Side-chain swaps in a minibinder designed against a bacterial nitroreductase domain-containing protein

The target was a bacterial nitroreductase domain-containing protein, possibly represented by a single domain. Its binding site was mostly helical and combined nonpolar side chains with polar and charged ones. All structures and binding effects described here were computed, and none was measured experimentally.

Target sequence: MNVMHTMRRTYSTAKKFLIRQIPSADAKHILESYLALPDKSNDPVQINELFARLLASAQNANMKASVIGGSIDGIDNLGKALFSFNPRKVEKTFSNDPGSLLKHIVKTLKPRGQIRKTPRSIWPKYCKTILSSAAFFGQFKGGNDFYAWANHLYKDQRSMAALPMILAAEVEGIGYPLACDFLKELGFVDYGKPDVHVIQIFVGIGLCEQGASPYHIQKIISQIASAAGVSSYNVDKLFWLIGSGRFYNHPEIGNNGLIGRNKDKFIAEFNA

Starting minibinder, 67 residues: GVEGMVKPLSYLSAKALHALLKELAKQPGVTIDPKYAGLTEEQIRNMDDDELEAVRRVIAEAFEQLP

Backbone model:
């Protein structure tokens, strides 16, 4: 059995399976709305917004998605402490001093709850993420400079692997999957997020071994996308919906958009 | 190609260059000269511009080896 046939079968089987699981007469249309590629016809995202978006994504890296943002009435309120998310001004003001930044955040935003100051604590770690992200984004002259840089790496299959590796290396507290997610949501749709749902499904249907690297998982996502004539964004979303069951734009189906987690059922059906 | 990747790598810190060398050395099918694979972050931080360009070229060549 050749690899292309296996990869095409994987996508088509998953898509048919998920349509059957959606409790609606309009199941195909509903699924297609999630597989639509992000609209990026807007003006280039400016550096301050790129900085803000990466920080919003990074708050999830510490296992509990709402802890940082929840303590300050939403992650966007960081802008009050970060000079409206100006990376050069953040770097100039705090340099490489996470303790100074933390003091400023506490004074300015008064986060709720106990703020532990040990280096492995949530806020000190996140301050390192803020400062390393500011240093990275501060190198660019503006959003157009970032996009020119990113697109140069993105256009070639091998160099596009470098882009999320670079982000993960430069920004403390984010890994390869989170870097892929950040890029994917900016419109770089040939990245998927190699998360737990996707990994567990791929192991269960025999596409990889337990413990496969995030880079290897991303390559499998890309192979499925190529064989099926779709984007890695589509493949990622499809398997994430199977695993999570969360139809966030359709509160009218299931239990407020939750149709149940279907990973094990899909794996059993695929392997039968 | 290699030349097209070297310039974008000039945005990288010594920490990031070190991390990329280590990550790429782990990948199947990638071979990095031990002279570069064994570099520490401190050694890279202390490099002059010509030495840094050589590191960037090694990284770019390693990306060309990815399967």
């Amino acid at each position: 059995m050749n690899v292309m046939h296996t990869m095409r079968r994987t996508y088509s089987t998953a898509k048919k399976f998920l349509i059957r699981q959606i409790p609606s007469a309009d199941a195909k249309h509903i699924l297609e709305s999630y597989l639509a590629l992000p609209d990026k016809s807007n003006d280039p995202v400016q550096i301050n917004e790129l900085f803000a978006r990466l920080l919003a994504s990074a708050q999830n890296a510490n296992m509990k998605a709402s802890v940082i943002g929840g303590s300050i009435d939403g992650i966007d309120n960081l802008g009050k402490a970060l000079f409206s998310f100006n990376p050069r001004k953040v770097e100039k003001t705090f340099s490489n001093d996470p303790g100074s930044l933390l003091k400023h955040i506490v004074k300015t935003l008064k986060p709720r709850g106990q703020i532990r100051k040990t280096p492995r604590s949530i806020w000190p770690k996140y301050c390192k993420t803020i400062l390393s992200s500011a240093a990275f984004f501060g190198q660019f002259k503006g959003g157009n400079d970032f996009y020119a840089w990113a697109n140069h790496l993105y256009k070639d299959q091998r160099s596009m692997a470098a882009l999320p590796m670079i982000l993960a290396a430069e920004v403390e507290g984010i890994g390869y999957p989170l870097a892929c997610d950040f890029l994917k949501e900016l419109g770089f749709v040939d990245y998927g997020k190699p998360d737990v749902h996707v990994i567990q499904i791929f192991v269960g249907i025999g596409l990889c071994e337990q413990g496969a690297s995030p880079y290897h998982i991303q390559k499998i996502i890309s192979q499925i996308a190529s064989a099926a004539g779709v984007s890695s964004y589509n493949v990622d979303k499809l398997f994430w919906l199977i695993g999570s069951g969360r139809f966030y734009n359709h509160p009218e189906i299931g239990n407020n958009g939750l149709i149940g987690r279907n990973k094990d059922k899909f794996i059993a059906e695929f392997n039968a | 190609g290699v030349e097209g990747m070297v310039k974008p790598l000039s945005y990288l810190s010594a920490k990031a260059l070190h991390a990329l060398l280590k990550e790429l050395a782990k990948q199947p099918g990638v071979t990095i000269d031990p002279k570069y694979a064994g570099l520490t972050e401190e050694q890279i931080r202390n490099m002059d511009d010509d030495e840094l360009e050589a590191v960037r070229r090694v990284i770019a060549e390693a990306f060309e080896q990815l399967p």

Each variant was made from, and compared with, the best design so far, called the reference.

The first variant carried L9P in binder helix 1, where leucine had rested against target I166. It was predicted to bind more weakly and was dropped. The proline met target W149 in a shifted pose, and backbone hydrogen bonds from binder G4 and P8 to target H152 and W149 disappeared. Proline lacks an amide hydrogen and may have distorted the helix.

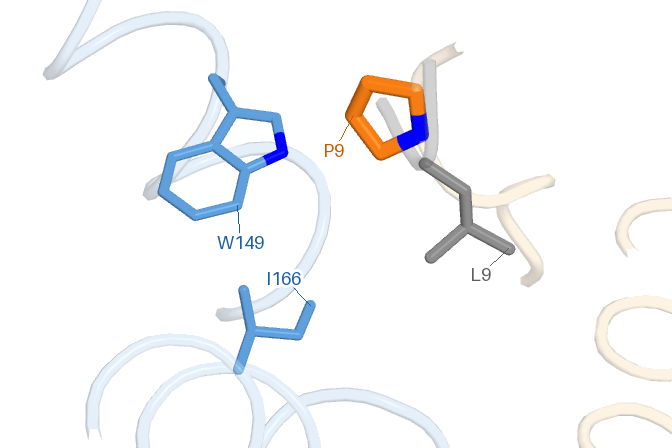
Binder L9P with target W149 and I166; in close-ups the old side chain is gray, the new one orange and target residues blue. Only one of the repeated predictions is pictured each time, with dashes for its possible hydrogen bonds; the description keeps to bonds found in a majority of the models.

E23Y replaced a glutamate in binder helix 2 that only grazed target M165. The modelled interface improved greatly, and this variant became the reference. The tyrosine lay against target M165 and Y215 and hydrogen-bonded to the latter, suggesting that its ring covered an underused surface. Elsewhere, binder L20 and F63 gained contacts, P8 lost its packing with target W149, and binder K15 exchanged a salt bridge to target E172 for contact with A169.

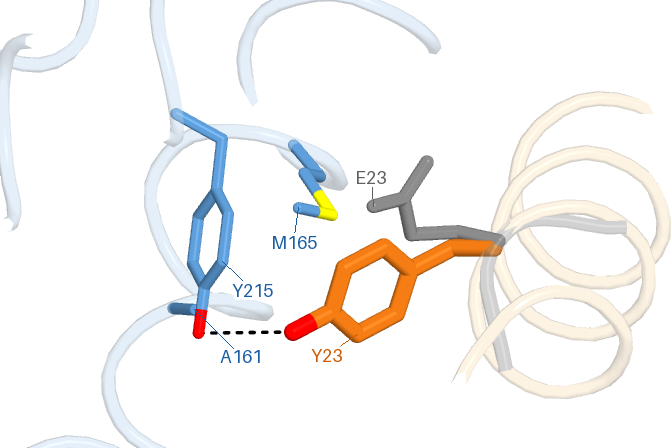
Binder E23Y with target A161, M165 and Y215, the old binder superposed on the new pose.

The next variant combined K15L in binder helix 2 with F63K and E64D in helix 5. The lysine had touched target A169, the phenylalanine had contacted target R158, S159 and A162, and the glutamate had paired with R158. The combination was predicted to impair binding severely and was discarded. No reliable pose emerged. Replacing a packed ring with a charge was a plausible cause, although no swap was tested alone.

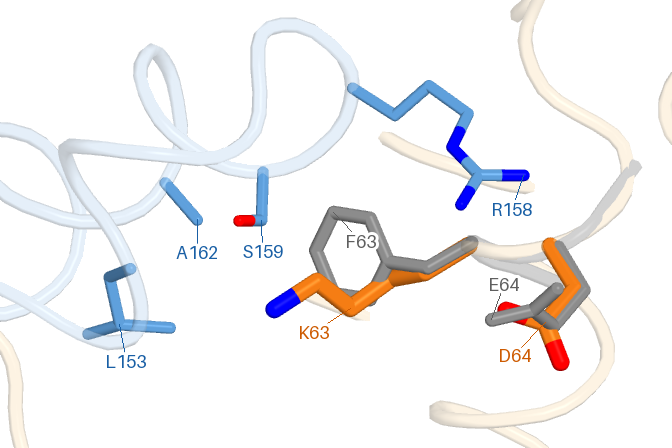
Binder F63K and E64D, placed on the reference pose, with target L153, R158, S159 and A162.

K15V, L20A and L66I were also made together. On the target, the lysine had touched A169, the helix 2 leucine A162 and I166, and the C-terminal loop leucine R158. This variant was a much poorer predicted binder and was not kept. Its position on the target was uncertain. Shortening binder L20 may have removed important nonpolar packing, but K15 was replaced in both triple variants and could also have mattered.

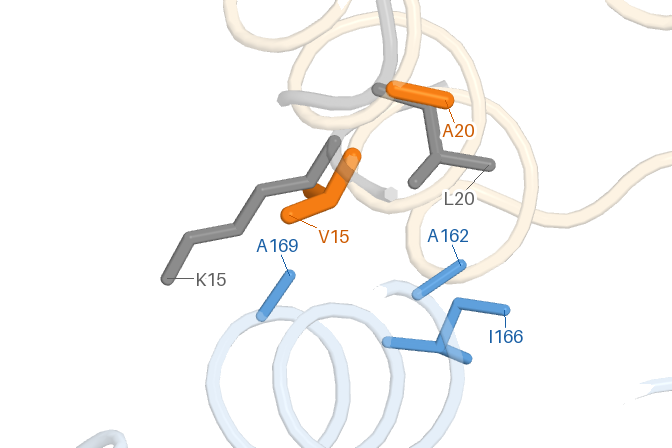
Binder L20A and K15V, placed on the reference pose, with target A162, I166 and A169.

K22Q changed a binder helix 2 lysine that had no persistent target contact. Predicted binding was essentially unchanged, and the reference stood. Glutamine found no partner either, which probably explained the indifference.

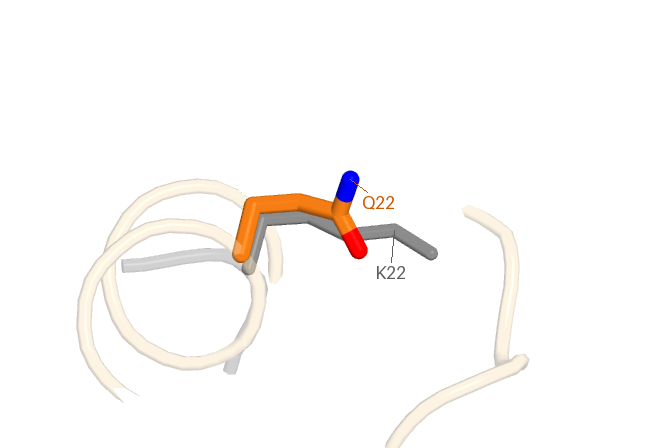
Binder K22Q, with no target residue near enough to draw.

L12E altered the loop between binder helices 1 and 2, where leucine lay against target I166. The swap was predicted to destabilize the complex strongly and was rejected. The variant could not be placed reliably. A likely reason was the cost of removing water from a carboxylate to set it against a nonpolar surface.

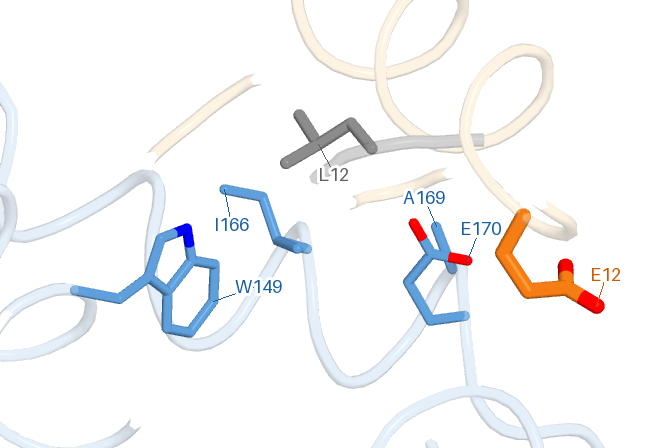
Binder L12E, placed on the reference pose, with target W149, I166, A169 and E170.

P8V replaced a proline in binder helix 1 that touched target H152 and made a backbone hydrogen bond with target W149. The variant was predicted to bind more tightly and became the reference, now carrying P8V and E23Y. Valine kept the hydrogen bond and packed against target W149, H152 and L153, although binder M5 lost contact with target S159. The branched side chain probably filled this patch more completely.

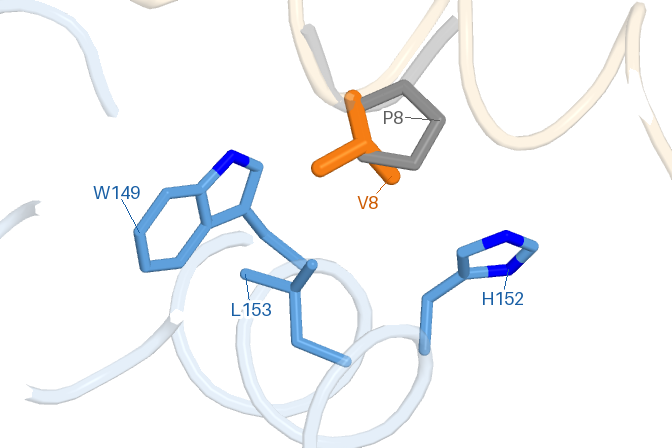
Binder P8V with target W149, H152 and L153.

A19V enlarged a binder helix 2 alanine that scarcely reached target A169. Predicted binding stayed about level, so alanine was retained. Valine made fuller contact with A169, apparently too small an addition to matter.

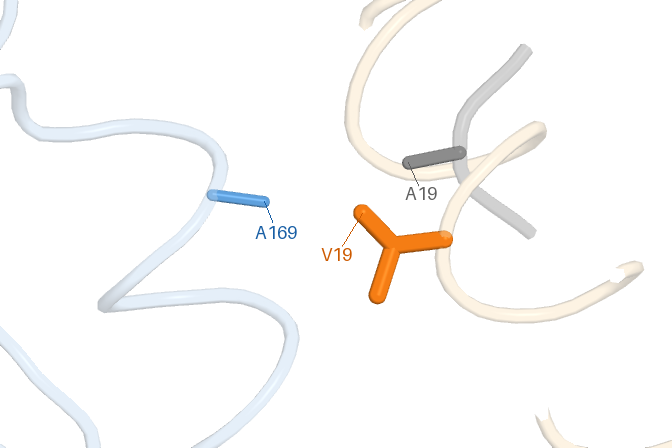
Binder A19V with target A169.

K22Q was then tried in the updated reference, where the lysine still lacked a lasting target contact. It was again predicted to be neutral and was left out. Glutamine likewise remained unengaged.

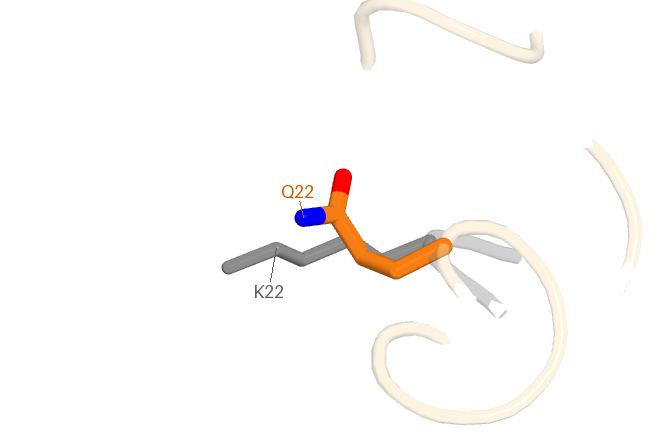
Binder K22Q in the updated reference, with no target residue within drawing range.

V58A shortened a binder helix 5 residue with no sustained target contact. The variant was an equivalent predicted binder and was not adopted. Alanine made no regular contact either, consistent with a position outside the interface.

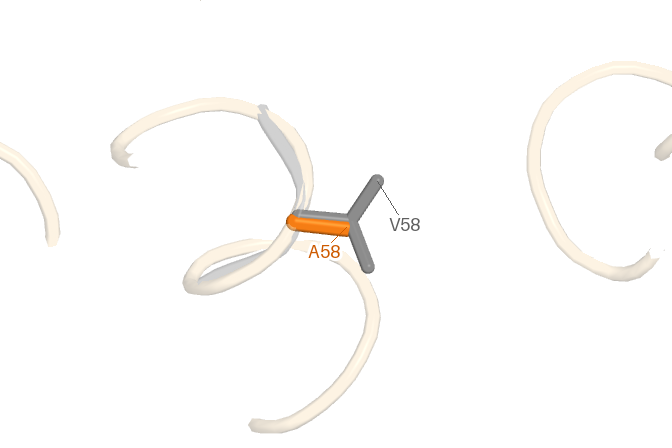
Binder V58A, with no target residue close enough to show.

Another variant combined Y11R, Y23E and M47A. Binder Y11, in helix 1, had packed against target Q139, F140 and W149, with hydrogen bonds to D145 and, through the backbone, Q139. Binder Y23 touched target M165 in this reference, while loop residue M47 had no consistent target partner. Together the swaps were predicted to stabilize the complex, and all were carried forward, undoing E23Y.

The arginine retained the backbone bond and the packing against target F140 and W149, and formed a salt bridge with D145. The restored glutamate now contacted target M165 and Y215 and hydrogen-bonded to S213. Binder Q27 also reached target Y215, and binder L20 traded target A162 for M165. Arginine plausibly suited an aromatic patch with an acidic edge, but the gain could not be assigned to one swap.

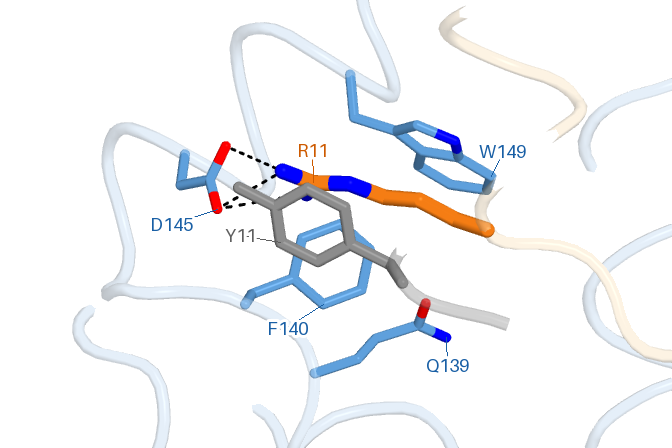
Binder Y11R with target Q139, F140, D145 and W149.

L66D replaced the binder loop leucine resting against target R158. The modelled interface neither improved nor deteriorated appreciably, and leucine stayed. Aspartate instead hydrogen-bonded to target Y215 and formed a salt bridge with K219, perhaps balancing the lost packing.

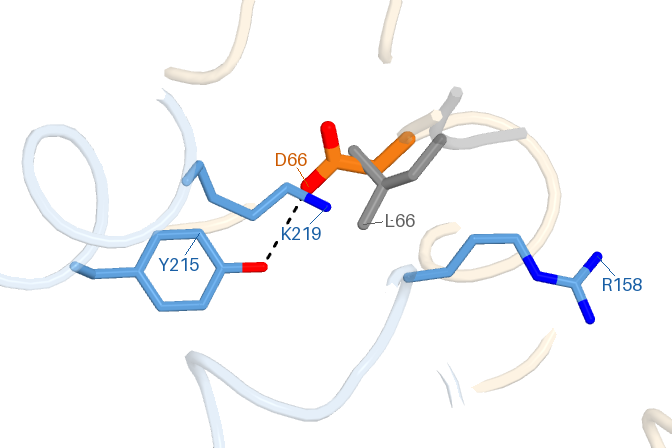
Binder L66D with target R158, Y215 and K219.

S13G removed a binder loop serine that hydrogen-bonded to target E170 through both backbone and side chain. Predicted binding hardly changed, and the reference was kept. Glycine preserved the backbone bond, and binder A19 gained contact with target M165, so the hydroxyl appeared dispensable.

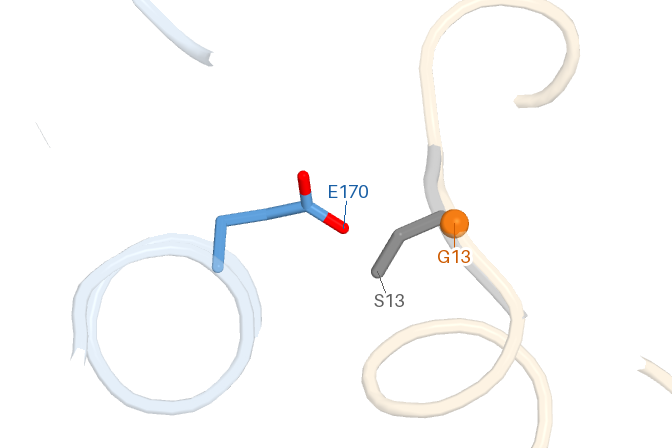
Binder S13G with target E170.

E23D shortened the binder glutamate that contacted target M165, Y215 and S213. It was predicted to impair binding and was set aside. Aspartate still touched M165 and Y215 but lacked the hydrogen bond to S213, probably through insufficient reach. Binder L20 also lost target M165, and new contacts from binder Q27 and L66 apparently did not compensate.

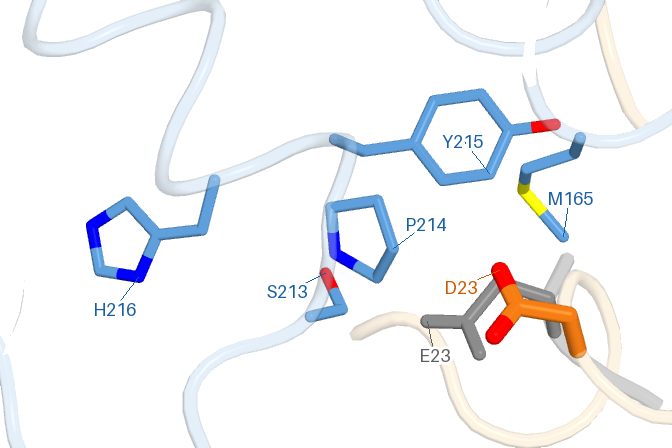
Binder E23D with target M165, S213, P214, Y215 and H216.

A16K lengthened the binder helix 2 residue lying against target E170. The modelled interface deteriorated sharply, and alanine was retained. Lysine formed a salt bridge with target E170, hydrogen-bonded to Q139 and touched W149 and I166, but the binder shifted and its V8 lost both packing and backbone bonding with target W149. The original pose probably had no room for so long a side chain.

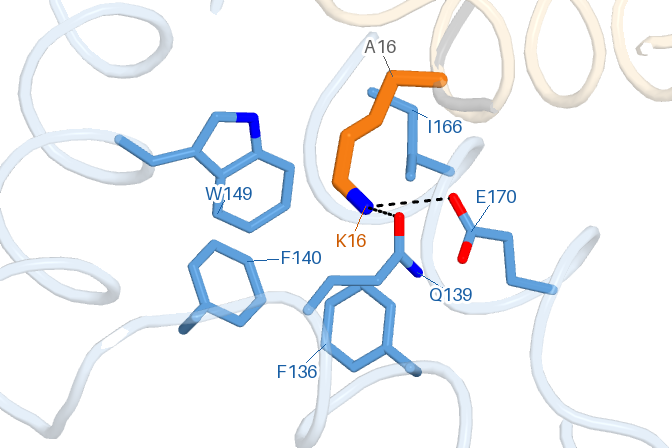
Binder A16K with target F136, Q139, F140, W149, I166 and E170, the old binder superposed on the new pose.

A19T, E64Y and L66A were introduced together. The alanine had brushed target M165 and A169, while the glutamate formed a salt bridge with target R158 and the leucine packed against it. Predicted binding was comparable, and none was adopted. Threonine contacted target A169, tyrosine lay against R158 and S159, and binder A66 had no stable partner. Gains elsewhere, including a salt bridge from binder K15 to target E172, may have offset losses such as the contacts of binder E23 with target S213 and Y215.

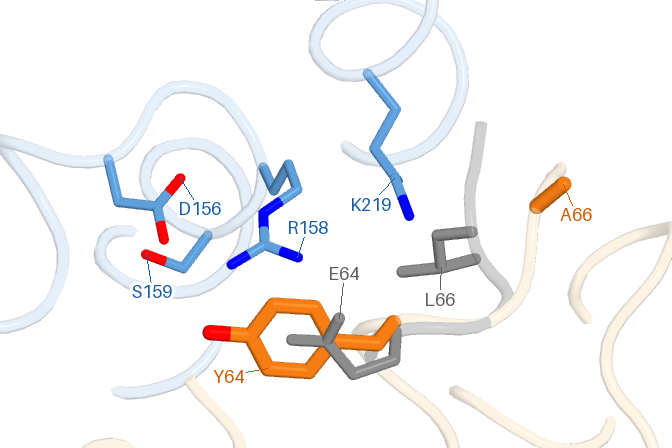
Binder E64Y and L66A with target D156, R158, S159 and K219, the old binder superposed on the new pose.

R11K exchanged the binder arginine that packed against target F140 and W149 and paired with D145. It was predicted to bind about as tightly, and arginine remained. Lysine kept the packing and backbone bond, lost the salt bridge and added a hydrogen bond to the backbone of target Q139. The salt bridge therefore seemed replaceable.

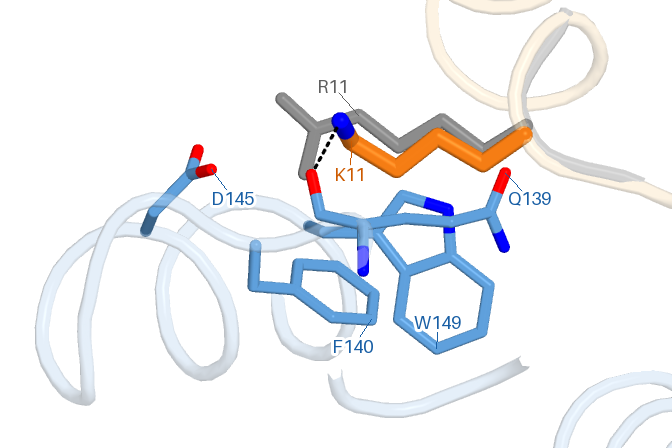
Binder R11K with target Q139, F140, D145 and W149.

A further variant carried V8A, E23Q and Q27N. On the target, the valine had covered W149, H152 and L153, the glutamate had engaged M165, S213 and Y215, and the loop glutamine had touched Y215. The variant was predicted to bind far more weakly and was rejected. Alanine kept the backbone bond but packed only against target L153, binder Q23 disengaged, and N27 merely skimmed target Y215. Losses at both patches probably contributed, though their shares were unresolved.

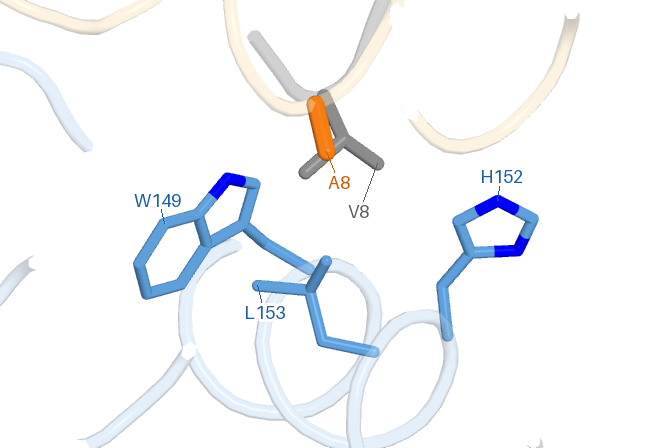
Binder V8A with target W149, H152 and L153.

The best design overall carried P8V, Y11R and M47A, with position 23 back at glutamate. It was a far better predicted binder than the starting design, and its interface was modelled with confidence.

Final sequence: GVEGMVKVLSRLSAKALHALLKELAKQPGVTIDPKYAGLTEEQIRNADDDELEAVRRVIAEAFEQLP

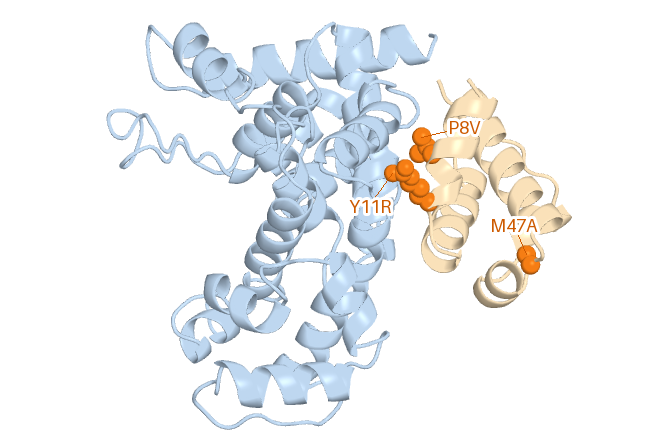
The final complex, with the target pale blue, the binder pale orange and the side chains changed by P8V, Y11R and M47A as orange spheres.

Overall, the predictions favored a nonpolar centre, with binder V8 against target W149, H152 and L153, binder L12 against target W149 and I166, and a small residue at binder position 16. Binder L20 on target M165 and I166, and binder F63 on target S159 and A162, also appeared worth preserving, as did binder K15, although that evidence came only from combined swaps.

Around this centre, the predictions favored designs with arginine or lysine at binder position 11, beside target F140, W149 and D145. At binder position 23 they favored a side chain able to reach and hydrogen-bond to target S213 or Y215, either glutamate or tyrosine depending on context. Binder positions 13, 19, 22, 58 and 66 tolerated the single swaps tried without predicted benefit. The changes to avoid were proline at 9, a negative charge at 12, a long side chain at 16, aspartate at 23 and, probably, trimming the nonpolar side chains at the centre.